Scientist: Arginine recurs across this largely helical site on the regulatory protein RecX from Actinomycetes. The target sequence is: MRGRDVPEEIIERVLDRFGEVGLIDDAAFAQAWVDSRHHGRSLARRALADELRRKGVDAETVDEAVQALDPTQEEATARALIRKRLRATRNVDPQVRFRRIAGTLARKGYPGGLVFRIIREELEAEGADTTALPEEPF

The starting nanobody, numbered sequentially along its chain, is: QVQLVESGGGLVRPGGSLRLSCAASGSPFIFDSMGWYRQAPGKQRELVARIYIFGFADYADSVKGRFTISRDNAKNAVYLQMNSLKPEDTAVYYCNAEENGGGLKSYWGQGTQVTVSS

Predicted starting complex, target first:
């Protein structure tokens, strides 16, 4: 279904309709949903699982579908989002900046430890001061 | 084995306050998020508030400004201060905790009843 000649937003609308009326089996629906929402909305596994459960997909099918998402791909998506947000917030107070970015990623389902690690890595790579970051909680 | 135990529920008049507490036992780690869901009879379970490891909190619109979530990572505990309670807040409140997100593992308490009535 995800095709070279179909815009992602159209795919999302079609999947929403199929989920509403139950036109395809739950496993195929769940896998298509995960792929569409990760690539189209940058959702991580927790958020994808939450959406699938709200669509009525059973827990085992949800778990299988979200586990198919490659953790390396999930991390790469998180890093791209964080880089964008860091560029957009260069002039924001550092603690406010961190909380905004962490909140954005948390709502998309990214683990807090992963988000903290990526923010630290990206700031260090640019030579930025990281002493204003909160202490790692672990 | 991780167990979540809620406390602090009860009967209160409209406009009153309650503080819910939830402590996790058997966990060797700090959860990525902890929160509260509620379920009224005949309705689906809904998120009330969630607090993440760095202190960011998310609230249902219906409770914003009245409820405050907090967590104590050292005690592996989460709290919900509920002020200005309304009859529509009557529900069973469930504690929820999510493991470091790579595993997608979540845990639920057995629930504590909150009743707001005259």

Colleague: All structures and outcomes here are computed predictions, so real binding may differ.

Scientist: What do Phe56Leu and Asp58Glu do in the binder's CDR2?

Colleague: The mutant is about level with the start, and neither change is kept. Phe56 rests against target Gly103 and Arg107, and Asp58 forms a salt bridge with that arginine. Their replacements only graze the target, but new hydrogen bonds elsewhere to target Arg46 may compensate.

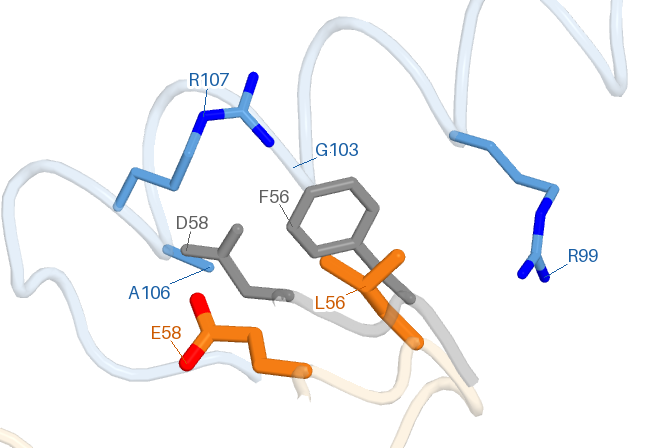
Phe56Leu and Asp58Glu, with old side chains gray, new ones orange, and target Arg99, Gly103, Ala106 and Arg107 blue. Throughout, dashed lines are the polar contacts of just the one model drawn; a bond that most other predictions lack is treated as absent in the text.

Scientist: And Gly103Arg, in the binder's CDR3?

Colleague: It far outperforms the start in silico and becomes the best design so far. Glycine has no lasting contact, whereas arginine lies against target Gln67. Binder Glu98 also gains a salt bridge to target Arg53, and binder Asn100 meets target Pro111, suggesting that the whole loop settles differently.

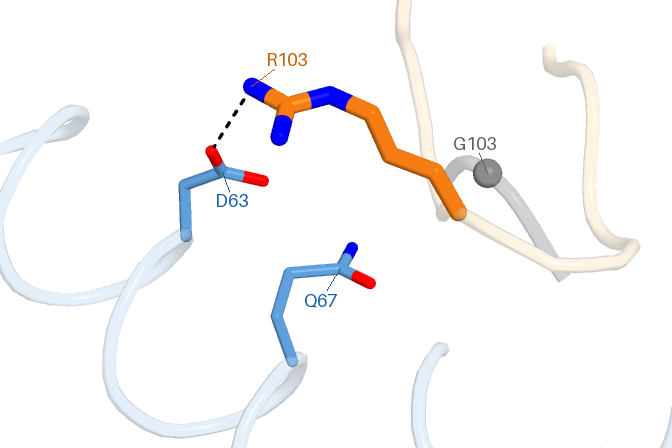
Gly103Arg beside target Asp63 and Gln67.

Scientist: How does Arg50Lys fare in CDR2?

Colleague: It underperforms in silico, so arginine stays. Binder Arg50 leans on target Arg46, despite their like charges, and pairs with target Asp50. Lysine holds neither contact, perhaps because it is shorter and lacks arginine's broad, flat tip.

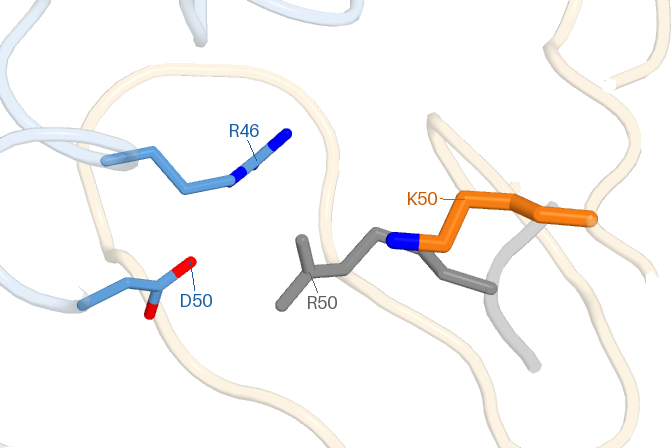
Arg50Lys with target Arg46 and Asp50.

Scientist: What about Gly102Glu with Leu104Phe, both in CDR3?

Colleague: This pair outperforms the best design so far in silico and is carried forward. Leucine touches target Arg45 and Arg46; the larger aromatic ring also reaches Ala49, Asp63 and Val66. Binder residue 102 shifts its backbone hydrogen bond from target Arg45 to Gln67, which also bonds with Phe104 through the backbone. Broader packing plausibly helps, though neither change is isolated.

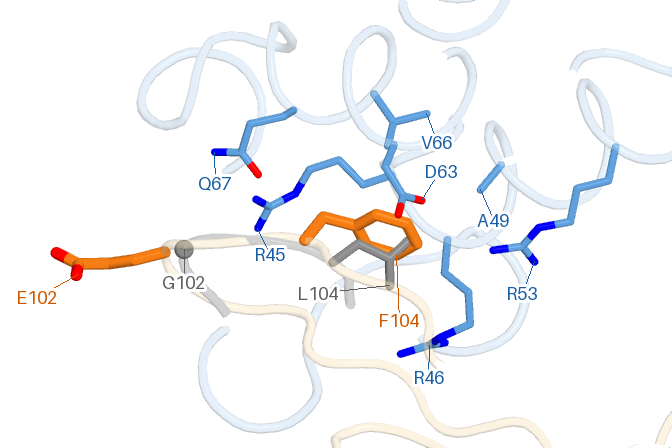
Gly102Glu and Leu104Phe among target Arg45, Arg46, Ala49, Asp63, Val66 and Gln67.

Scientist: And Lys105Thr, next along the loop?

Colleague: The prediction hardly moves, and lysine stays. Its salt bridge to target Asp63 gives way to a glancing contact, so that charge pair seems dispensable.

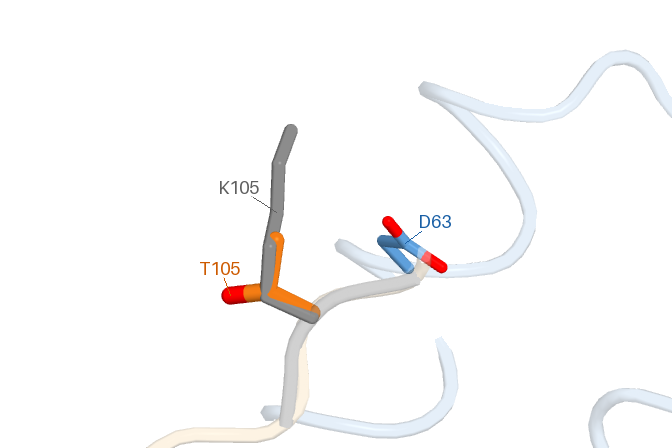
Lys105Thr beside target Asp63.

Scientist: What happens with Ser33His in CDR1 and Ser106Gly in CDR3?

Colleague: The mutant underperforms badly in silico and is dropped. Histidine sits more closely against target Arg46 than serine does, but glycine loses Ser106's hydrogen bonds to target Arg53 and Asp63. Binder Glu98's bridge to Arg53 also disappears. A loosened polar network may be responsible, although histidine could contribute.

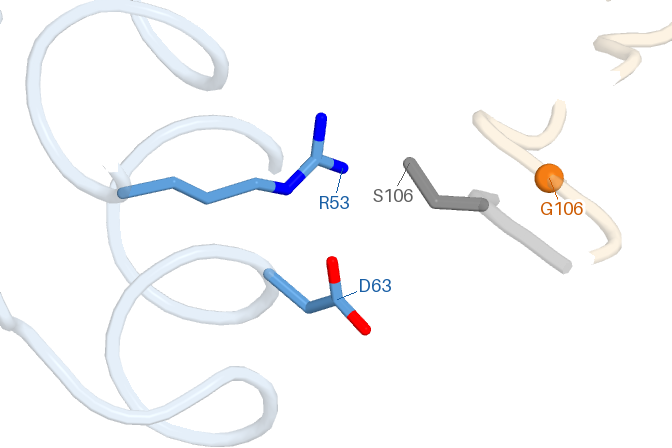
Ser106Gly with target Arg53 and Asp63.

Scientist: And Ser106Glu by itself?

Colleague: In silico it underperforms by a wide margin, so serine remains. Glutamate trades serine's hydrogen bonds for a salt bridge to target Arg53, while binder Glu98 loses its own. It also approaches the negative target Asp50. The new charge may simply displace an existing partner while adding repulsion.

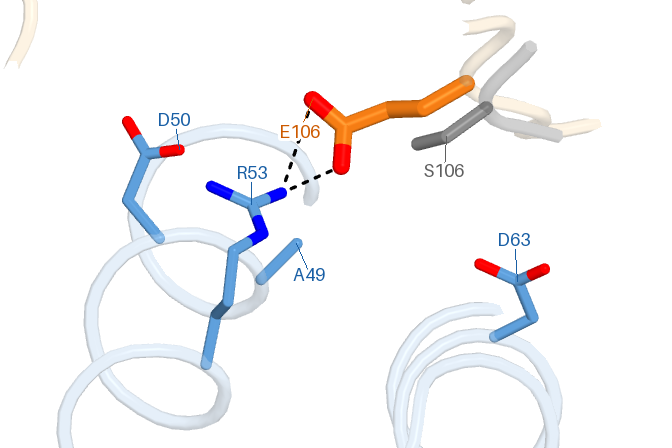
Ser106Glu near target Asp50, Arg53 and Asp63.

Scientist: How about Tyr52Gln in CDR2 with Phe104Glu in CDR3?

Colleague: They underperform severely in silico and are discarded. The mutant cannot be placed reliably, so its contacts are unknown. It gives up Tyr52's ring against target Arg46 and Ala106 and puts an acid where Phe104 meets target Asp63 and Val66; either could be costly.

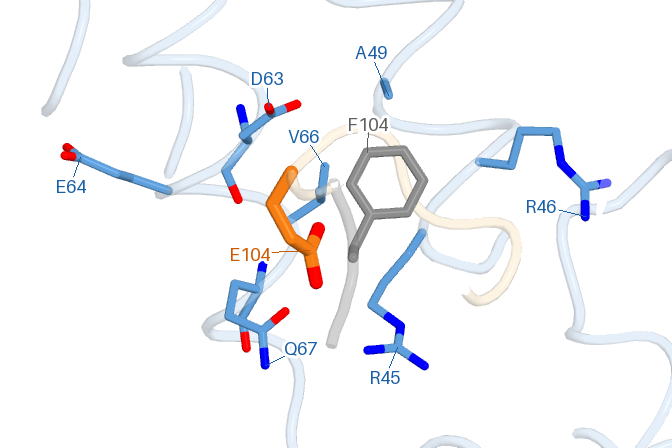
Phe104Glu overlaid on the earlier pose, near target Arg45, Arg46, Asp63 and Val66.

Scientist: What comes of Gly101Ser and Phe104Leu in CDR3?

Colleague: This mutant greatly underperforms in silico and is set aside. Gly101's backbone hydrogen bond to target Arg45 is lost, and serine merely brushes target Pro111. Leucine meets Arg45 and Pro111 but leaves the rest of phenylalanine's patch, which suggests a displaced loop.

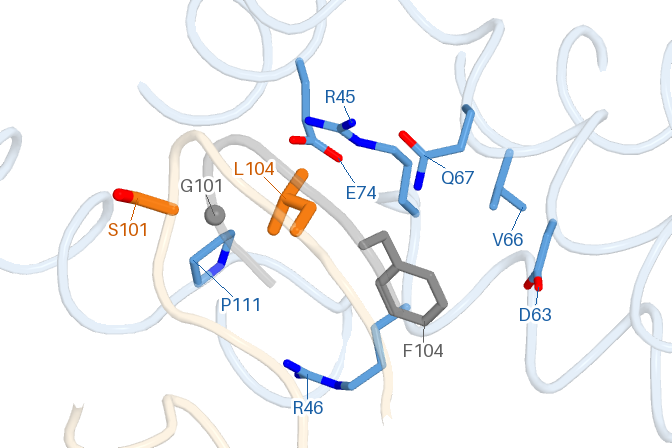
Gly101Ser and Phe104Leu with target Arg45, Arg46, Val66, Gln67 and Pro111.

Scientist: And Glu102Asp, in the same loop?

Colleague: It performs about equally, so glutamate is retained. The backbone hydrogen bond to target Gln67 fades to slight contact with Gln67 and Arg45. The length of this acid appears to matter little.

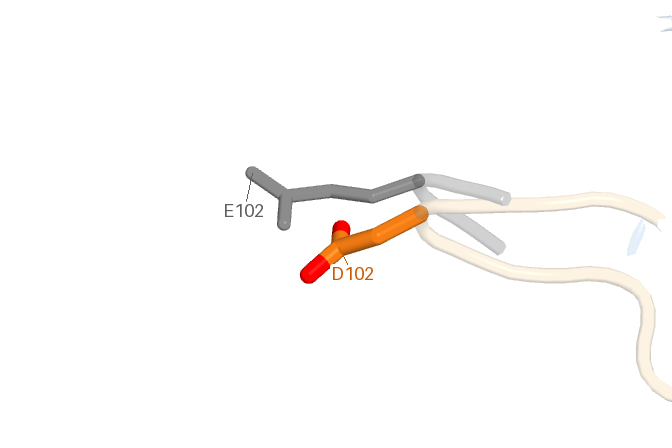
Glu102Asp, with no target residue near enough to draw.

Scientist: What do Phe54Leu and Phe56Asn do in CDR2?

Colleague: Together they outperform in silico, giving a new best design so far. Leu54 keeps target Gly112, Phe116 and Pro137, losing Phe98 and Pro134 but adding Val115. Asn56 gives up target Ala102 and Ala106, keeps Gly103, and hydrogen-bonds to the backbone of Arg99. Smaller side chains may fit more snugly, but the credit cannot be divided.

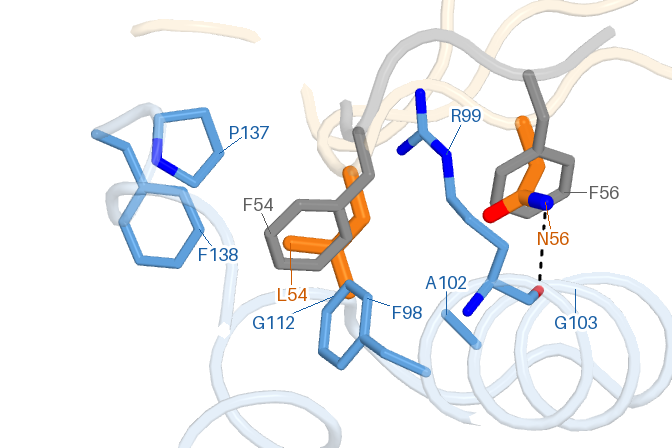
Phe54Leu and Phe56Asn with target Phe98, Arg99, Gly103, Gly112 and Pro137.

Scientist: What about Ser33Asp in CDR1 with Gly101Asp in CDR3?

Colleague: The pair underperforms heavily in silico and is not kept. Beforehand, Ser33 skims target Arg46 and Gly101 has a backbone bond to target Arg45; afterwards, no dependable arrangement emerges. Acids might seem suited to those arginines, but the loop may need glycine's flexibility.

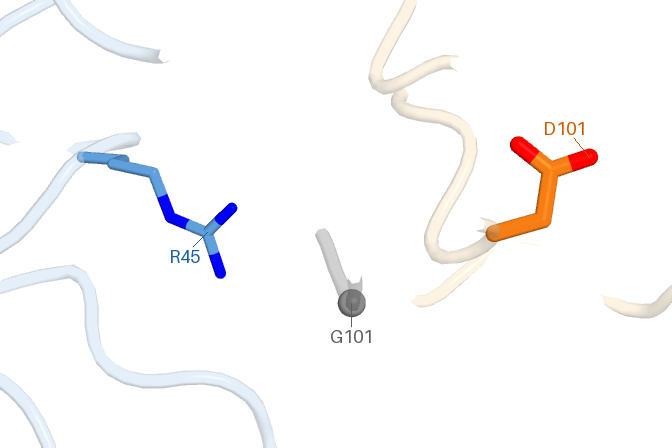
Gly101Asp overlaid on the earlier pose, beside target Arg45.

Scientist: And Asp32Gly in CDR1 with Phe104Gly in CDR3?

Colleague: They underperform sharply in silico, so both are rejected. Asp32 normally sits against target Pro111 and hydrogen-bonds to the backbone of target Gly112. Removing its side chain along with Phe104's ring probably strips support from both loops, and the mutant's position is uncertain.

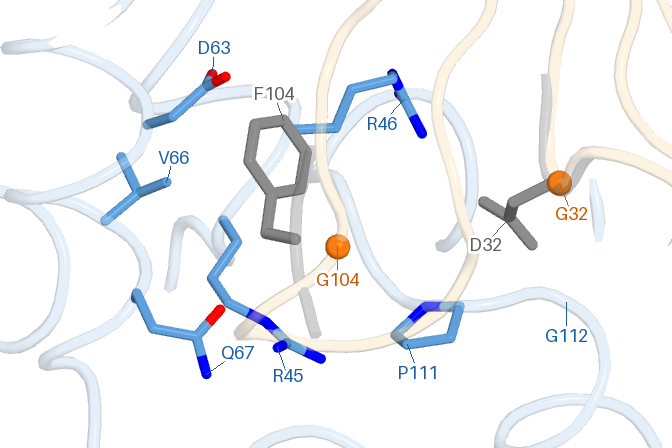
Asp32Gly and Phe104Gly overlaid on the earlier pose, with target Arg45, Arg46, Val66, Pro111 and Gly112.

Scientist: How does Asp32Pro do alongside Arg50Lys?

Colleague: It underperforms drastically in silico and goes no further. No trustworthy pose remains to inspect. Proline cannot supply aspartate's side-chain hydrogen bond to target Gly112, which may compound the cost already seen when lysine replaces binder Arg50.

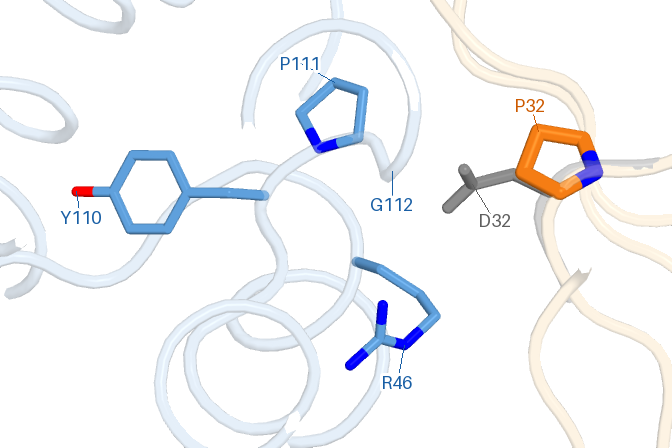
Asp32Pro overlaid on the earlier pose, near target Tyr110, Pro111 and Gly112.

Scientist: What of Asn56Tyr in CDR2 and Asn100Gln in CDR3?

Colleague: In silico the mutant far underperforms, and both asparagines stay. Tyrosine still touches target Gly103 but loses the bond to Arg99's backbone. Glutamine keeps target Gly109 and Pro111 but loses the bond to Arg45. Binder Asp58's bridge to target Arg107 goes too. Asparagine's short reach may suit these hydrogen bonds.

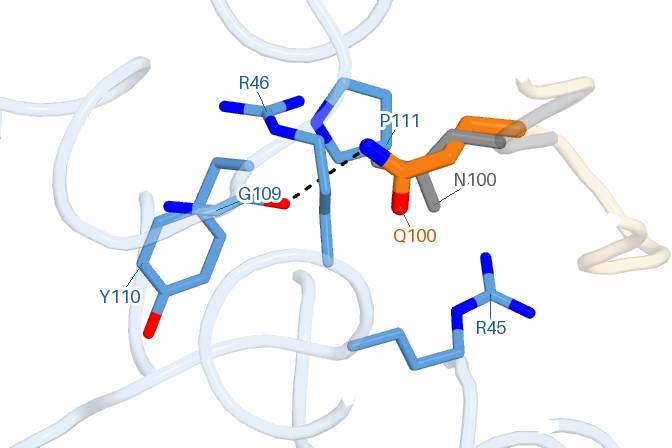
Asn100Gln with target Arg45, Gly109 and Pro111.

Scientist: And Leu54Pro in CDR2 with Phe104Leu in CDR3?

Colleague: That combination underperforms by a long way in silico and is dropped. Proline leaves the hydrophobic patch around target Val115 and Phe116 for Ala102 and Gly103. Of Phe104's target partners, leucine retains only Arg46. Binder Arg103 gains a salt bridge to target Asp63, apparently too little to offset the lost packing.

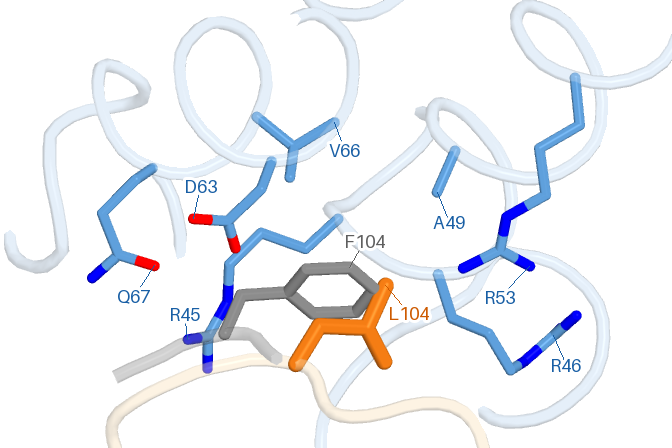
Phe104Leu among target Arg45, Arg46, Ala49, Asp63 and Val66.

Scientist: What happens with Gly101Pro and Phe104Arg in CDR3?

Colleague: They underperform steeply in silico, and neither is adopted. With no reliable placement, the reasons are tentative. Proline restricts the backbone where glycine bonds to target Arg45, while arginine brings positive charge to the ring's place beside target Arg45 and Arg46.

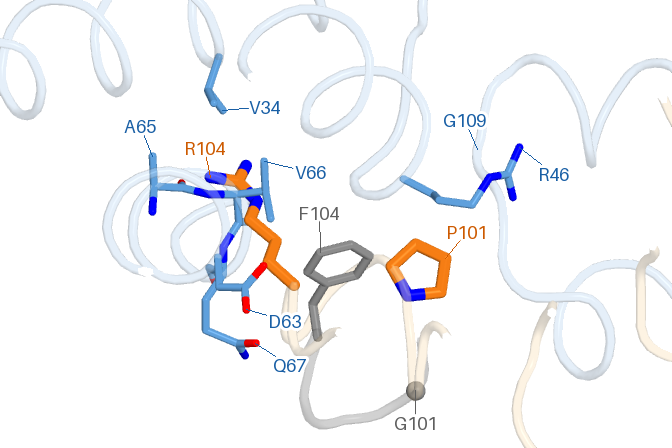
Gly101Pro and Phe104Arg overlaid on the earlier pose, near target Arg46, Asp63, Val66 and Gln67.

Scientist: Which design is best overall?

Colleague: The one carrying Phe54Leu, Phe56Asn, Gly102Glu, Gly103Arg and Leu104Phe. It far outperforms the start in silico, with a confidently predicted interface. Its sequence is: QVQLVESGGGLVRPGGSLRLSCAASGSPFIFDSMGWYRQAPGKQRELVARIYILGNADYADSVKGRFTISRDNAKNAVYLQMNSLKPEDTAVYYCNAEENGERFKSYWGQGTQVTVSS

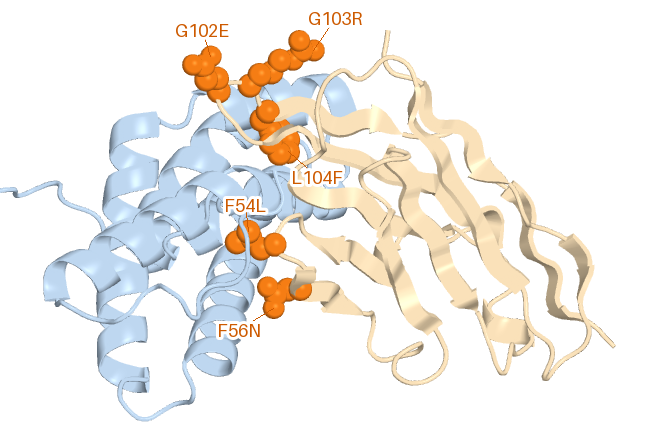
The whole complex, with the target pale blue, the binder pale orange, and side chains that differ from the start as orange spheres.

Scientist: So what does this target want from a binder?

Colleague: The predictions favor two areas of packing: an aromatic ring at binder position 104, between target Arg45, Arg46 and Val66, and a hydrophobic side chain such as leucine at 54, against target Val115 and Phe116. Around these they favor the binder's compact hydrogen-bonding residues Asp32, Asn56, Asn100 and Ser106, with glycine at 101, although most of that evidence comes from paired changes.

Single changes support arginine at binder position 50, facing target Asp50, and at 103, whose benefit may be indirect since it has no steady contact in the final complex. Binder positions 102 and 105 tolerate the aspartate and threonine tried there. The predictions disfavor lysine at 50, glutamate at 106, and every combination that removes the ring at 104 or introduces proline. Even on this arginine-rich surface, an added acid is no sure gain: shape and existing charge partners appear to matter more.